# Nanobody substitutions against phosphinothricin acetyltransferase

A methionine at the very start of the chain is the most distinctive residue of this site on bacterial phosphinothricin acetyltransferase, offering both a nonpolar side chain and backbone groups for hydrogen bonding. The starting nanobody covers this methionine, the strand that follows it and a nearby helical surface.

Target sequence: MLIKKLLPEHWESVKKIYELGIATGLATFETQVPDWNNWDEKHLPFGRLVCIIDERVAGWVAISSVSSRDVYKGIAEISIYIHPSFKGLGIGFVLLNNVISESEENGIWTLQAGIFEENKSSYRLHEKAGFRKVGYRENLGQVNNQWHNIILFERRSKLVGFNLI

Starting nanobody: QVQLQESGGGLVQAGGSLRLSCAVSGIEKIPRFLYWYRQAPGKQRELVAIINYEGVAEYADSAKGRFTISRDNTKNTVYLQMDNLKPEDTAVYYCNANERDTEYWGQGTQVTVSS

This is the structural model for those sequences.
């Protein structure tokens, strides 16, 4: 499998995978995929990756800022989606480890993820990648008339953000 | 020039064990990920195991509990310990590395499991 930068040429595949993720009702509170321009503006210009298997996009990962405050500039939230036909191939593990590395190279000292409690595979994936459960948020929001508890995960880099004090 | 060289394949009876090795040379940096794939006759190449730089591993369902991937970063070598081998494990086994959007493949090593 090959990990590449997510580029505009990948958008149709990324959009399809995102639509499939939304349709599960287990991945996000979003109900619609944005257009490319809105997606591009919302995500950091680094830490956006696709996984390629047999010339097909099998999954993607991207990160976004969590605050406009400069003191939190090194904190980002992860979004990761795997095409259902490519499950069980270790793609999430490879994407998550690659985005961790690229985020550190670009000055990110903390990655965060909010995971629906029902999404057991995402929970295991983040634990395996070294994320720590830092919170449990009761009935934080609803989608499709279902309220969801959110598990908050965080990974503090051991390489970045130690000499800024 | 990056080169991957597998070794340790051969003929083994069912229930037996083999240890595959793959040496990576000609690379400037230690690969972040090392992979084992296999291809049985008439089948597509399939992933067997992944290991990252820190030694954290991921396995295909067919390999879980029987196969163990490991790496030695001082030798740039990845290993696949295969235990309790079955005839369906008969395949050519390939190691793989990818860096900077480029994939590198070994020539493969034949594993044959007789009943």
């Amino acid at each position: 499998m090959l990990i590449k930068k997510l580029l505009p040429e990948h958008w149709e595949s990324v959009k399809k995978i995102y639509e499939l993720g939304i349709a599960t009702g287990l991945a996000t509170f979003e109900t619609q995929v944005p257009d490319w321009n809105n997606w591009d503006e919302k995500h950091l210009p680094f830490g956006r990756l696709v996984c390629i298997i047999d010339e097909r996009v099998a999954g993607w990962v991207a990160i976004s800022s969590v605050s406009s405050r400069d003191v939190y500039k090194g904190i980002a939230e992860i979004s990761i989606y795997i095409h259902p036909s490519f499950k069980g191939l270790g793609i999430g593990f490879v994407l998550l480890n690659n985005v961790i590395s690229e985020s550190e190279e670009n000055g990110i000292w903390t990655l965060q993820a909010g995971i629906f409690e029902e999404n057991k595979s995402s929970y295991r994936l983040h634990e395996k990648a070294g994320f720590r459960k830092v919170g449990y948020r009761e009935n934080l929001g609803q989608v499709n008339n279902q309220w969801h508890n959110i598990i908050l995960f965080e990974r503090r880099s051991k390489l970045v953000g130690f000499n800024l004090i | 020039q990056v080169q991957l060289q597998e070794s340790g394949g051969g003929l083994v009876q069912a229930g037996g064990s083999l240890r595959l090795s793959c040496a990576v040379s000609g690379i400037e940096k230690i690969p972040r990920f090392l992979y084992w794939y296999r291809q049985a006759p008439g089948k597509q190449r399939e992933l067997v195991a992944i290991i990252n730089y820190e030694g954290v591993a991921e396995y295909a369902d067919s390999a879980k509990g029987r196969f163990t991937i490991s790496r030695d970063n001082t030798k740039n070598t990845v290993y696949l310990q295969m235990d309790n081998l079955k005839p369906e494990d008969t395949a050519v086994y390939y190691c793989n590395a990818n860096e900077r959007d480029t994939e590198y493949w070994g020539q493969g090593t034949q594993v044959t499991v007789s009943s």

All structures and binding outcomes here are computational estimates, and none has been measured. Each design is made from and compared with the template, the best design so far. Substitutions are always in the nanobody, and target residues are labelled as such.

## R32P+E103S

In the starting template, R32 in CDR1 hydrogen-bonds to target S101, while E103 in CDR3 hydrogen-bonds to the backbone of target M1 and rests against target L2. With proline and serine in their places, the design is predicted to bind worse.

No reliable binding mode emerges. Proline lacks arginine's hydrogen-bond donors and constrains the loop, and serine may be too short to reach the target's N-terminus, so either could be responsible.

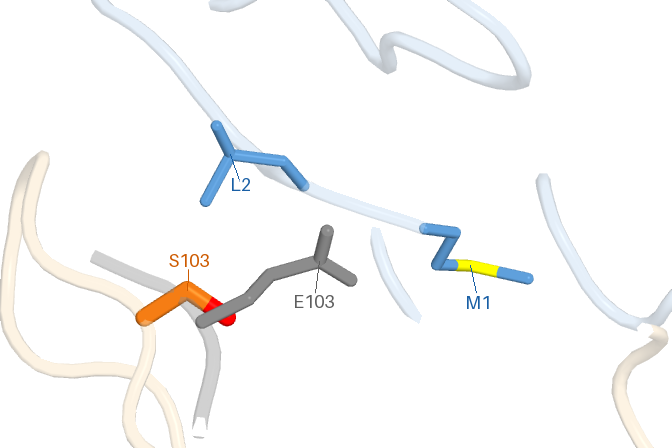
E103S beside target M1 and L2, with the old side chain in gray, the new one in orange and target residues in blue. Here and below, any dashes link polar atoms that lie close in one sampled model; the discussion ignores those that don't recur across predictions.

## Y35K

Y35 in CDR1 lies against target M1. Changing it to lysine is expected to hurt.

The nanobody cannot be placed with confidence. A flexible, charged side chain is probably a poor substitute for an aromatic ring next to a nonpolar methionine.

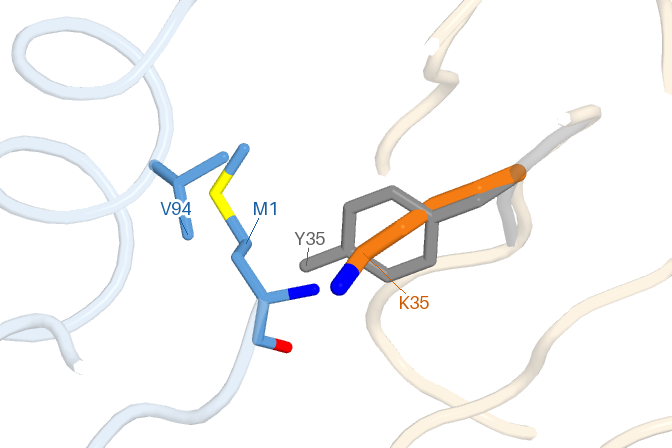
Y35K laid onto the template's pose, with target M1 and V94.

## N52E+D101L

N52 in CDR2 touches target F93 and hydrogen-bonds to target N97, and D101 in CDR3 sits against target K4. The design with glutamate and leucine at these positions underperforms in silico.

Its contacts are uncertain. Glutamate may put an unwelcome charge beside the target's aromatic ring, and leucine gives up any attraction to the lysine, but the two effects cannot be separated.

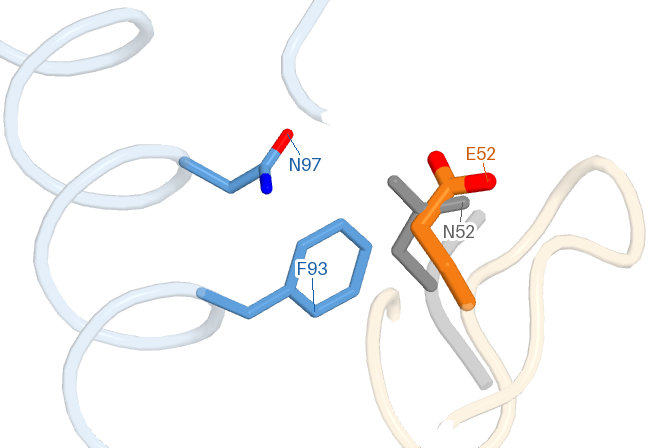
N52E with target F93 and N97.

## E103D

This substitution shortens E103, which meets target L2 and the backbone of target M1, by one methylene. The design is predicted to bind more weakly.

There is no dependable model of the complex. Since the charge is unchanged, the likely problem is reach: aspartate may be unable to lie along the leucine and still make the backbone hydrogen bond.

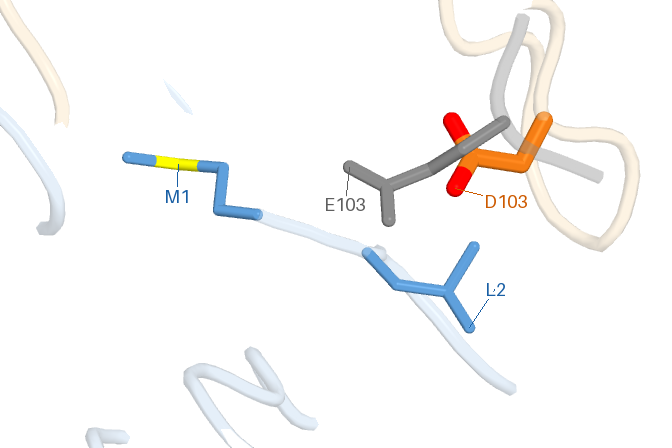
E103D with target M1 and L2.

## F33S+A57L

F33 in CDR1 covers target F93, V94 and N97 on a helix, and the backbone of A57 in CDR2 hydrogen-bonds to target K128. Replacing them with serine and leucine is predicted to be damaging.

The binding mode is unresolved. Serine probably leaves the nonpolar helix face uncovered, although the bulk of leucine could also disturb CDR2.

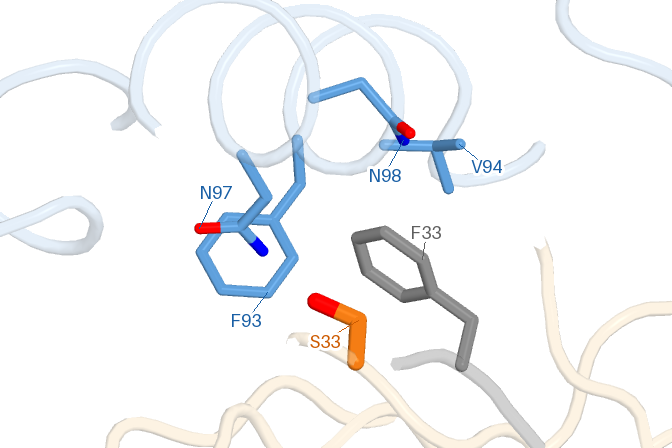
F33S with target F93, V94, N97 and N98.

## N52H+E58K

Both N52 and E58 in CDR2 contact target F93. N52 also hydrogen-bonds to target N97, and E58 forms a salt bridge with target K128. With histidine at 52 and lysine at 58, the nanobody is predicted to bind worse.

No trustworthy contacts can be read from the model. Charge reversal next to target K128 is a plausible cause, though histidine may also fit poorly where asparagine sat.

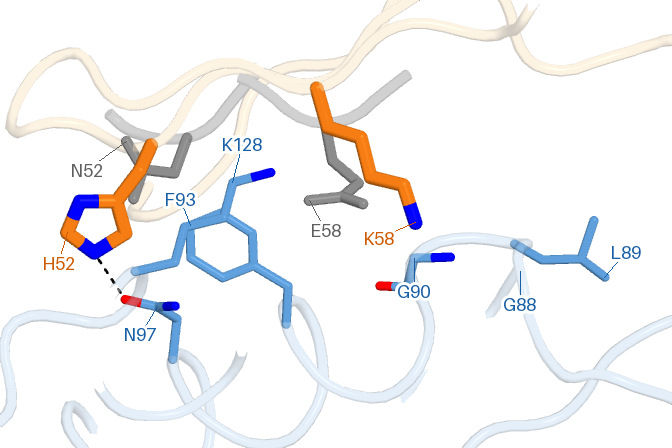
N52H+E58K with target G88, L89, G90, F93, N97 and K128.

## N98Q+E99H

In CDR3, the nanobody's N98 hydrogen-bonds to the backbone of target M1, while E99 has no lasting contact with the target. The design carrying glutamine and histidine here is predicted to bind far more tightly and becomes the template.

Q98 lies against target L2 and hydrogen-bonds to the backbone of target I3, so its extra length appears to carry the amide onto the target's first strand. H99 makes no consistent contact. The geometry points to Q98, but removing the charge at 99 could matter too, and neither substitution is tested alone.

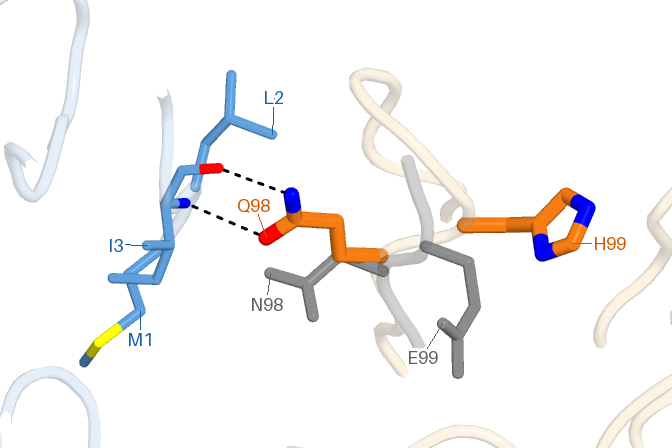
N98Q+E99H with target M1, L2 and I3.

## Q98F

Phenylalanine replaces the new Q98, which engages target L2 and the backbone of target I3. This is expected to hurt greatly.

The model gives no convincing placement. A phenyl ring cannot replace the amide's hydrogen bond and may be too bulky beside the strand.

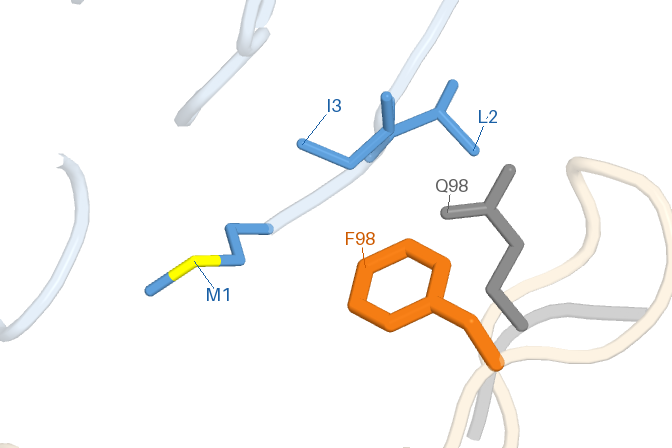
Q98F with target M1, L2 and I3.

## F33A+Y59F

F33, which lies over target F93, V94 and N97, becomes alanine, and Y59 in CDR2, which has no stable target contact, becomes phenylalanine. The design underperforms in silico by a wide margin.

A33 no longer holds contact with the target, F59 only grazes target G88, and the nanobody's N96 gains a hydrogen bond to the backbone of target M1. Lost packing on the helix is the likeliest cause, in keeping with the earlier serine design, though neither design isolates position 33.

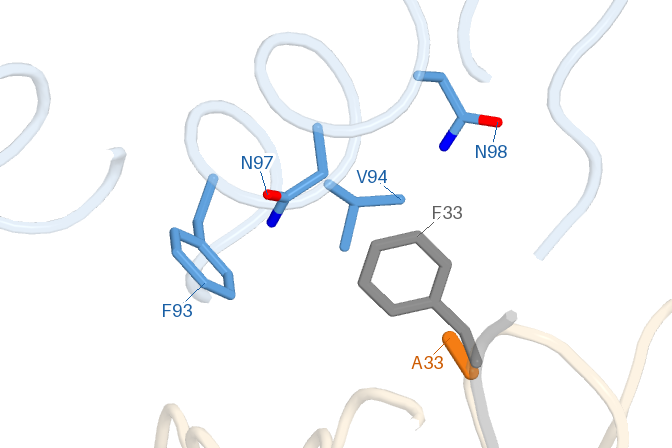
F33A with target F93, V94, N97 and N98.

## Y35N

Y35, still resting on target M1, is changed to asparagine. The result is predicted to bind far worse.

Its orientation on the target is uncertain. Together with the lysine result, this suggests that the position needs the broad surface of a ring, which neither polar replacement supplies.

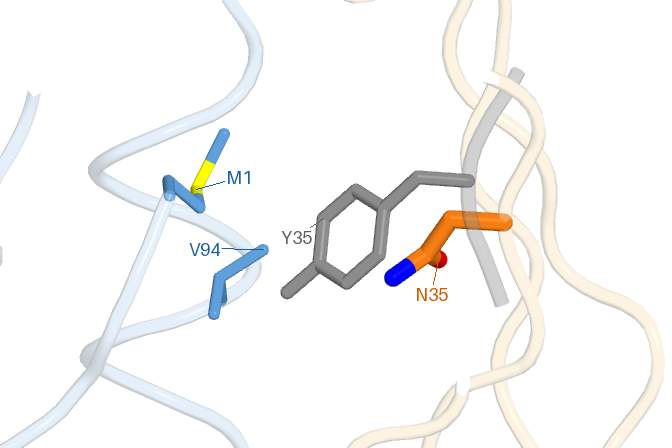
Y35N with target M1 and V94.

## D101F

In the current template, D101 only brushes target L2 and I3. Phenylalanine in its place is predicted to be severely damaging.

No reliable complex is obtained, and the slight contacts of the aspartate do not explain so large a loss.

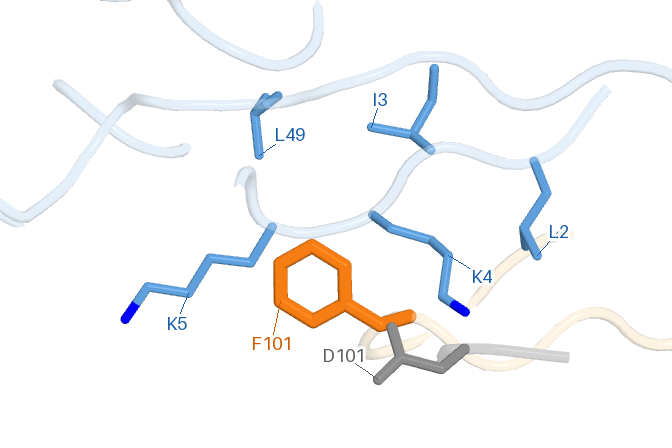
D101F with target L2, I3, K4, K5 and L49.

## V56T+E103M

V56 in CDR2 sits against target F93 and K128. E103 touches target M1 and L2 and hydrogen-bonds to the backbone of the former. Substituting threonine and methionine gives a design predicted to bind more weakly.

Both new side chains keep their predecessors' packing partners, but M103 loses the hydrogen bond. That loss would fit the serine and aspartate results at 103, although threonine's hydroxyl beside the target's ring may also carry a cost.

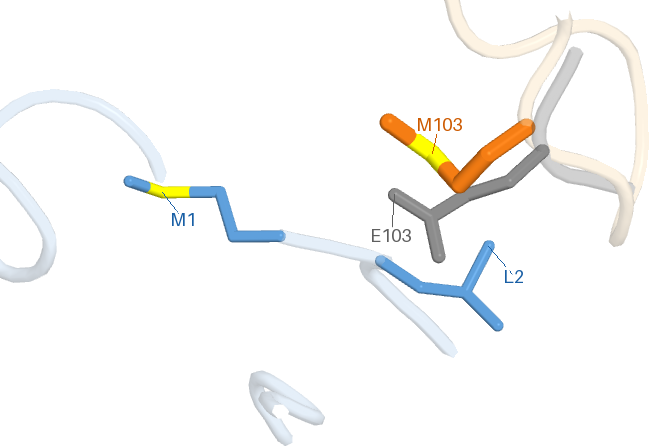
E103M with target M1 and L2.

## F33L

Leucine replaces F33 over target F93, V94 and N97. The design far outperforms the template in silico and takes its place.

L33 keeps target V94 and N97 but lets go of target F93. Next door, R32 now lies against and hydrogen-bonds to target N97, while also approaching the like charge of target R155. Contacts disappear between Y35 and target M1, L47 and target L89, and I50 and target G90.

Leucine may be large enough to cover the helix, unlike alanine or serine, yet compact enough to let CDR1 settle differently. These mixed contact changes do not fully explain the size of the gain.

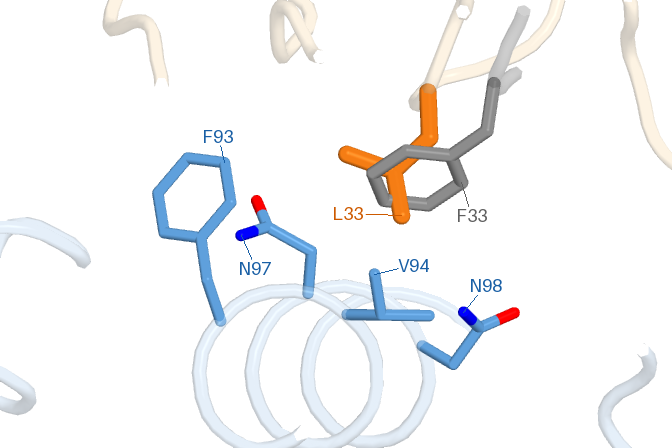
F33L with target F93, V94, N97 and N98.

## R100L

R100 in CDR3 has no persistent contact with the target. Leucine here is predicted to be tolerated, with essentially no change, and the template stays as it is.

L100 does not engage the target either, which probably explains why its chemistry matters so little.

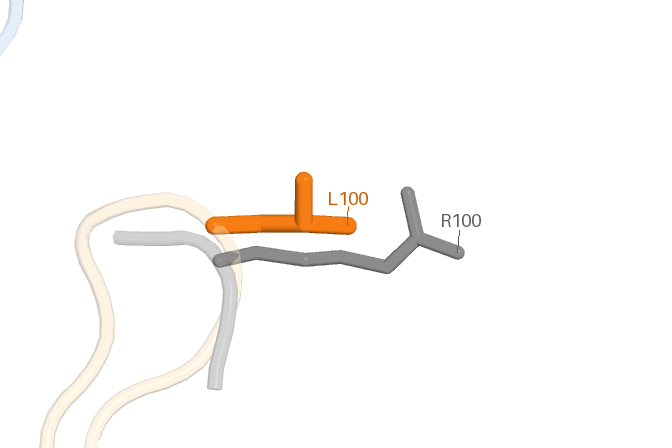
R100L, with no target residue near enough to be drawn.

## D101F with L33 in place

D101, still in only glancing contact with target L2 and I3, is again changed to phenylalanine. This time the design is predicted to bind better, and it becomes the template.

F101 spreads across target I3, K4, K5 and L49, where the ring probably benefits from the aliphatic side chains and the hydrocarbon stems of the lysines. The two D101F designs differ only at position 33, so the effect depends on that background. L33 may seat the nanobody in a way that gives the ring room.

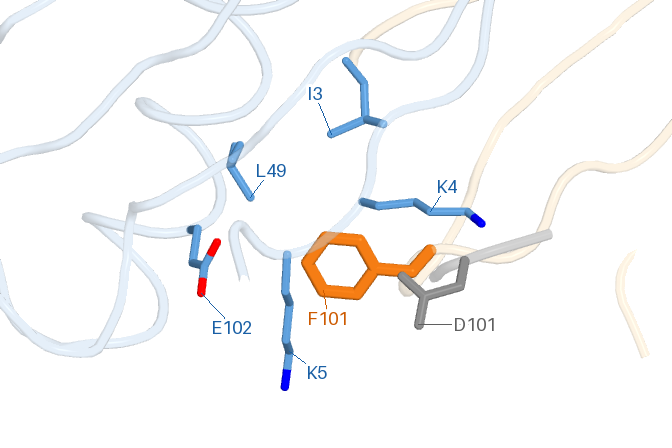
D101F with target I3, K4, K5, L49 and E102.

## F33L+N98Q+E99H+D101F

The best design overall carries these four substitutions. It is predicted to bind far more tightly than the starting nanobody, and its interface is modelled with confidence.

Final nanobody: QVQLQESGGGLVQAGGSLRLSCAVSGIEKIPRLLYWYRQAPGKQRELVAIINYEGVAEYADSAKGRFTISRDNTKNTVYLQMDNLKPEDTAVYYCNAQHRFTEYWGQGTQVTVSS

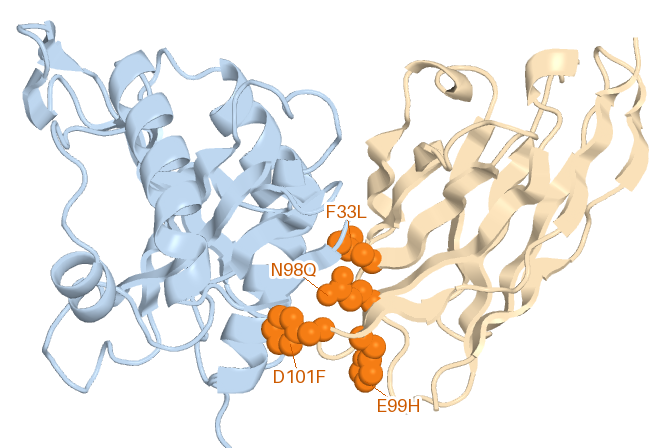
The whole final complex, with the target in pale blue, the nanobody in pale orange and the side chains that differ from the start as orange spheres.

## What this target wants from a binder

Along the target's N-terminus and first strand, the predictions favor long polar side chains that can reach the backbone, with an aromatic ring beside them. Q98, introduced together with H99, bonds to the backbone of target I3, framework Y37 bonds to that of target M1, and F101 covers target I3, K4, K5 and L49. Glutamate remains the favored residue at 103, although in the final model it only rests against target L2, so its earlier hydrogen bond may not be the whole reason.

On the helical surface, the predictions favor a medium-sized hydrophobic residue at 33, against target V94 and N97, and tyrosine at 35, which ends up on target V94. R32 and N52 hydrogen-bond to target N97, while I50, N52, V56 and E58 surround target F93. The acidic E54 and E58 pair with target R155 and K128, respectively. Support for R32 and these CDR2 residues is less direct, as none is varied alone.

The predictions argue against very small residues at 33, lysine or asparagine at 35, phenylalanine at 98, a shortened side chain at 103 and, less certainly, a positive charge at 58. They favor phenylalanine at 101 with L33 but not with F33, so a substitution rejected on one template can be worth retesting once the interface has shifted.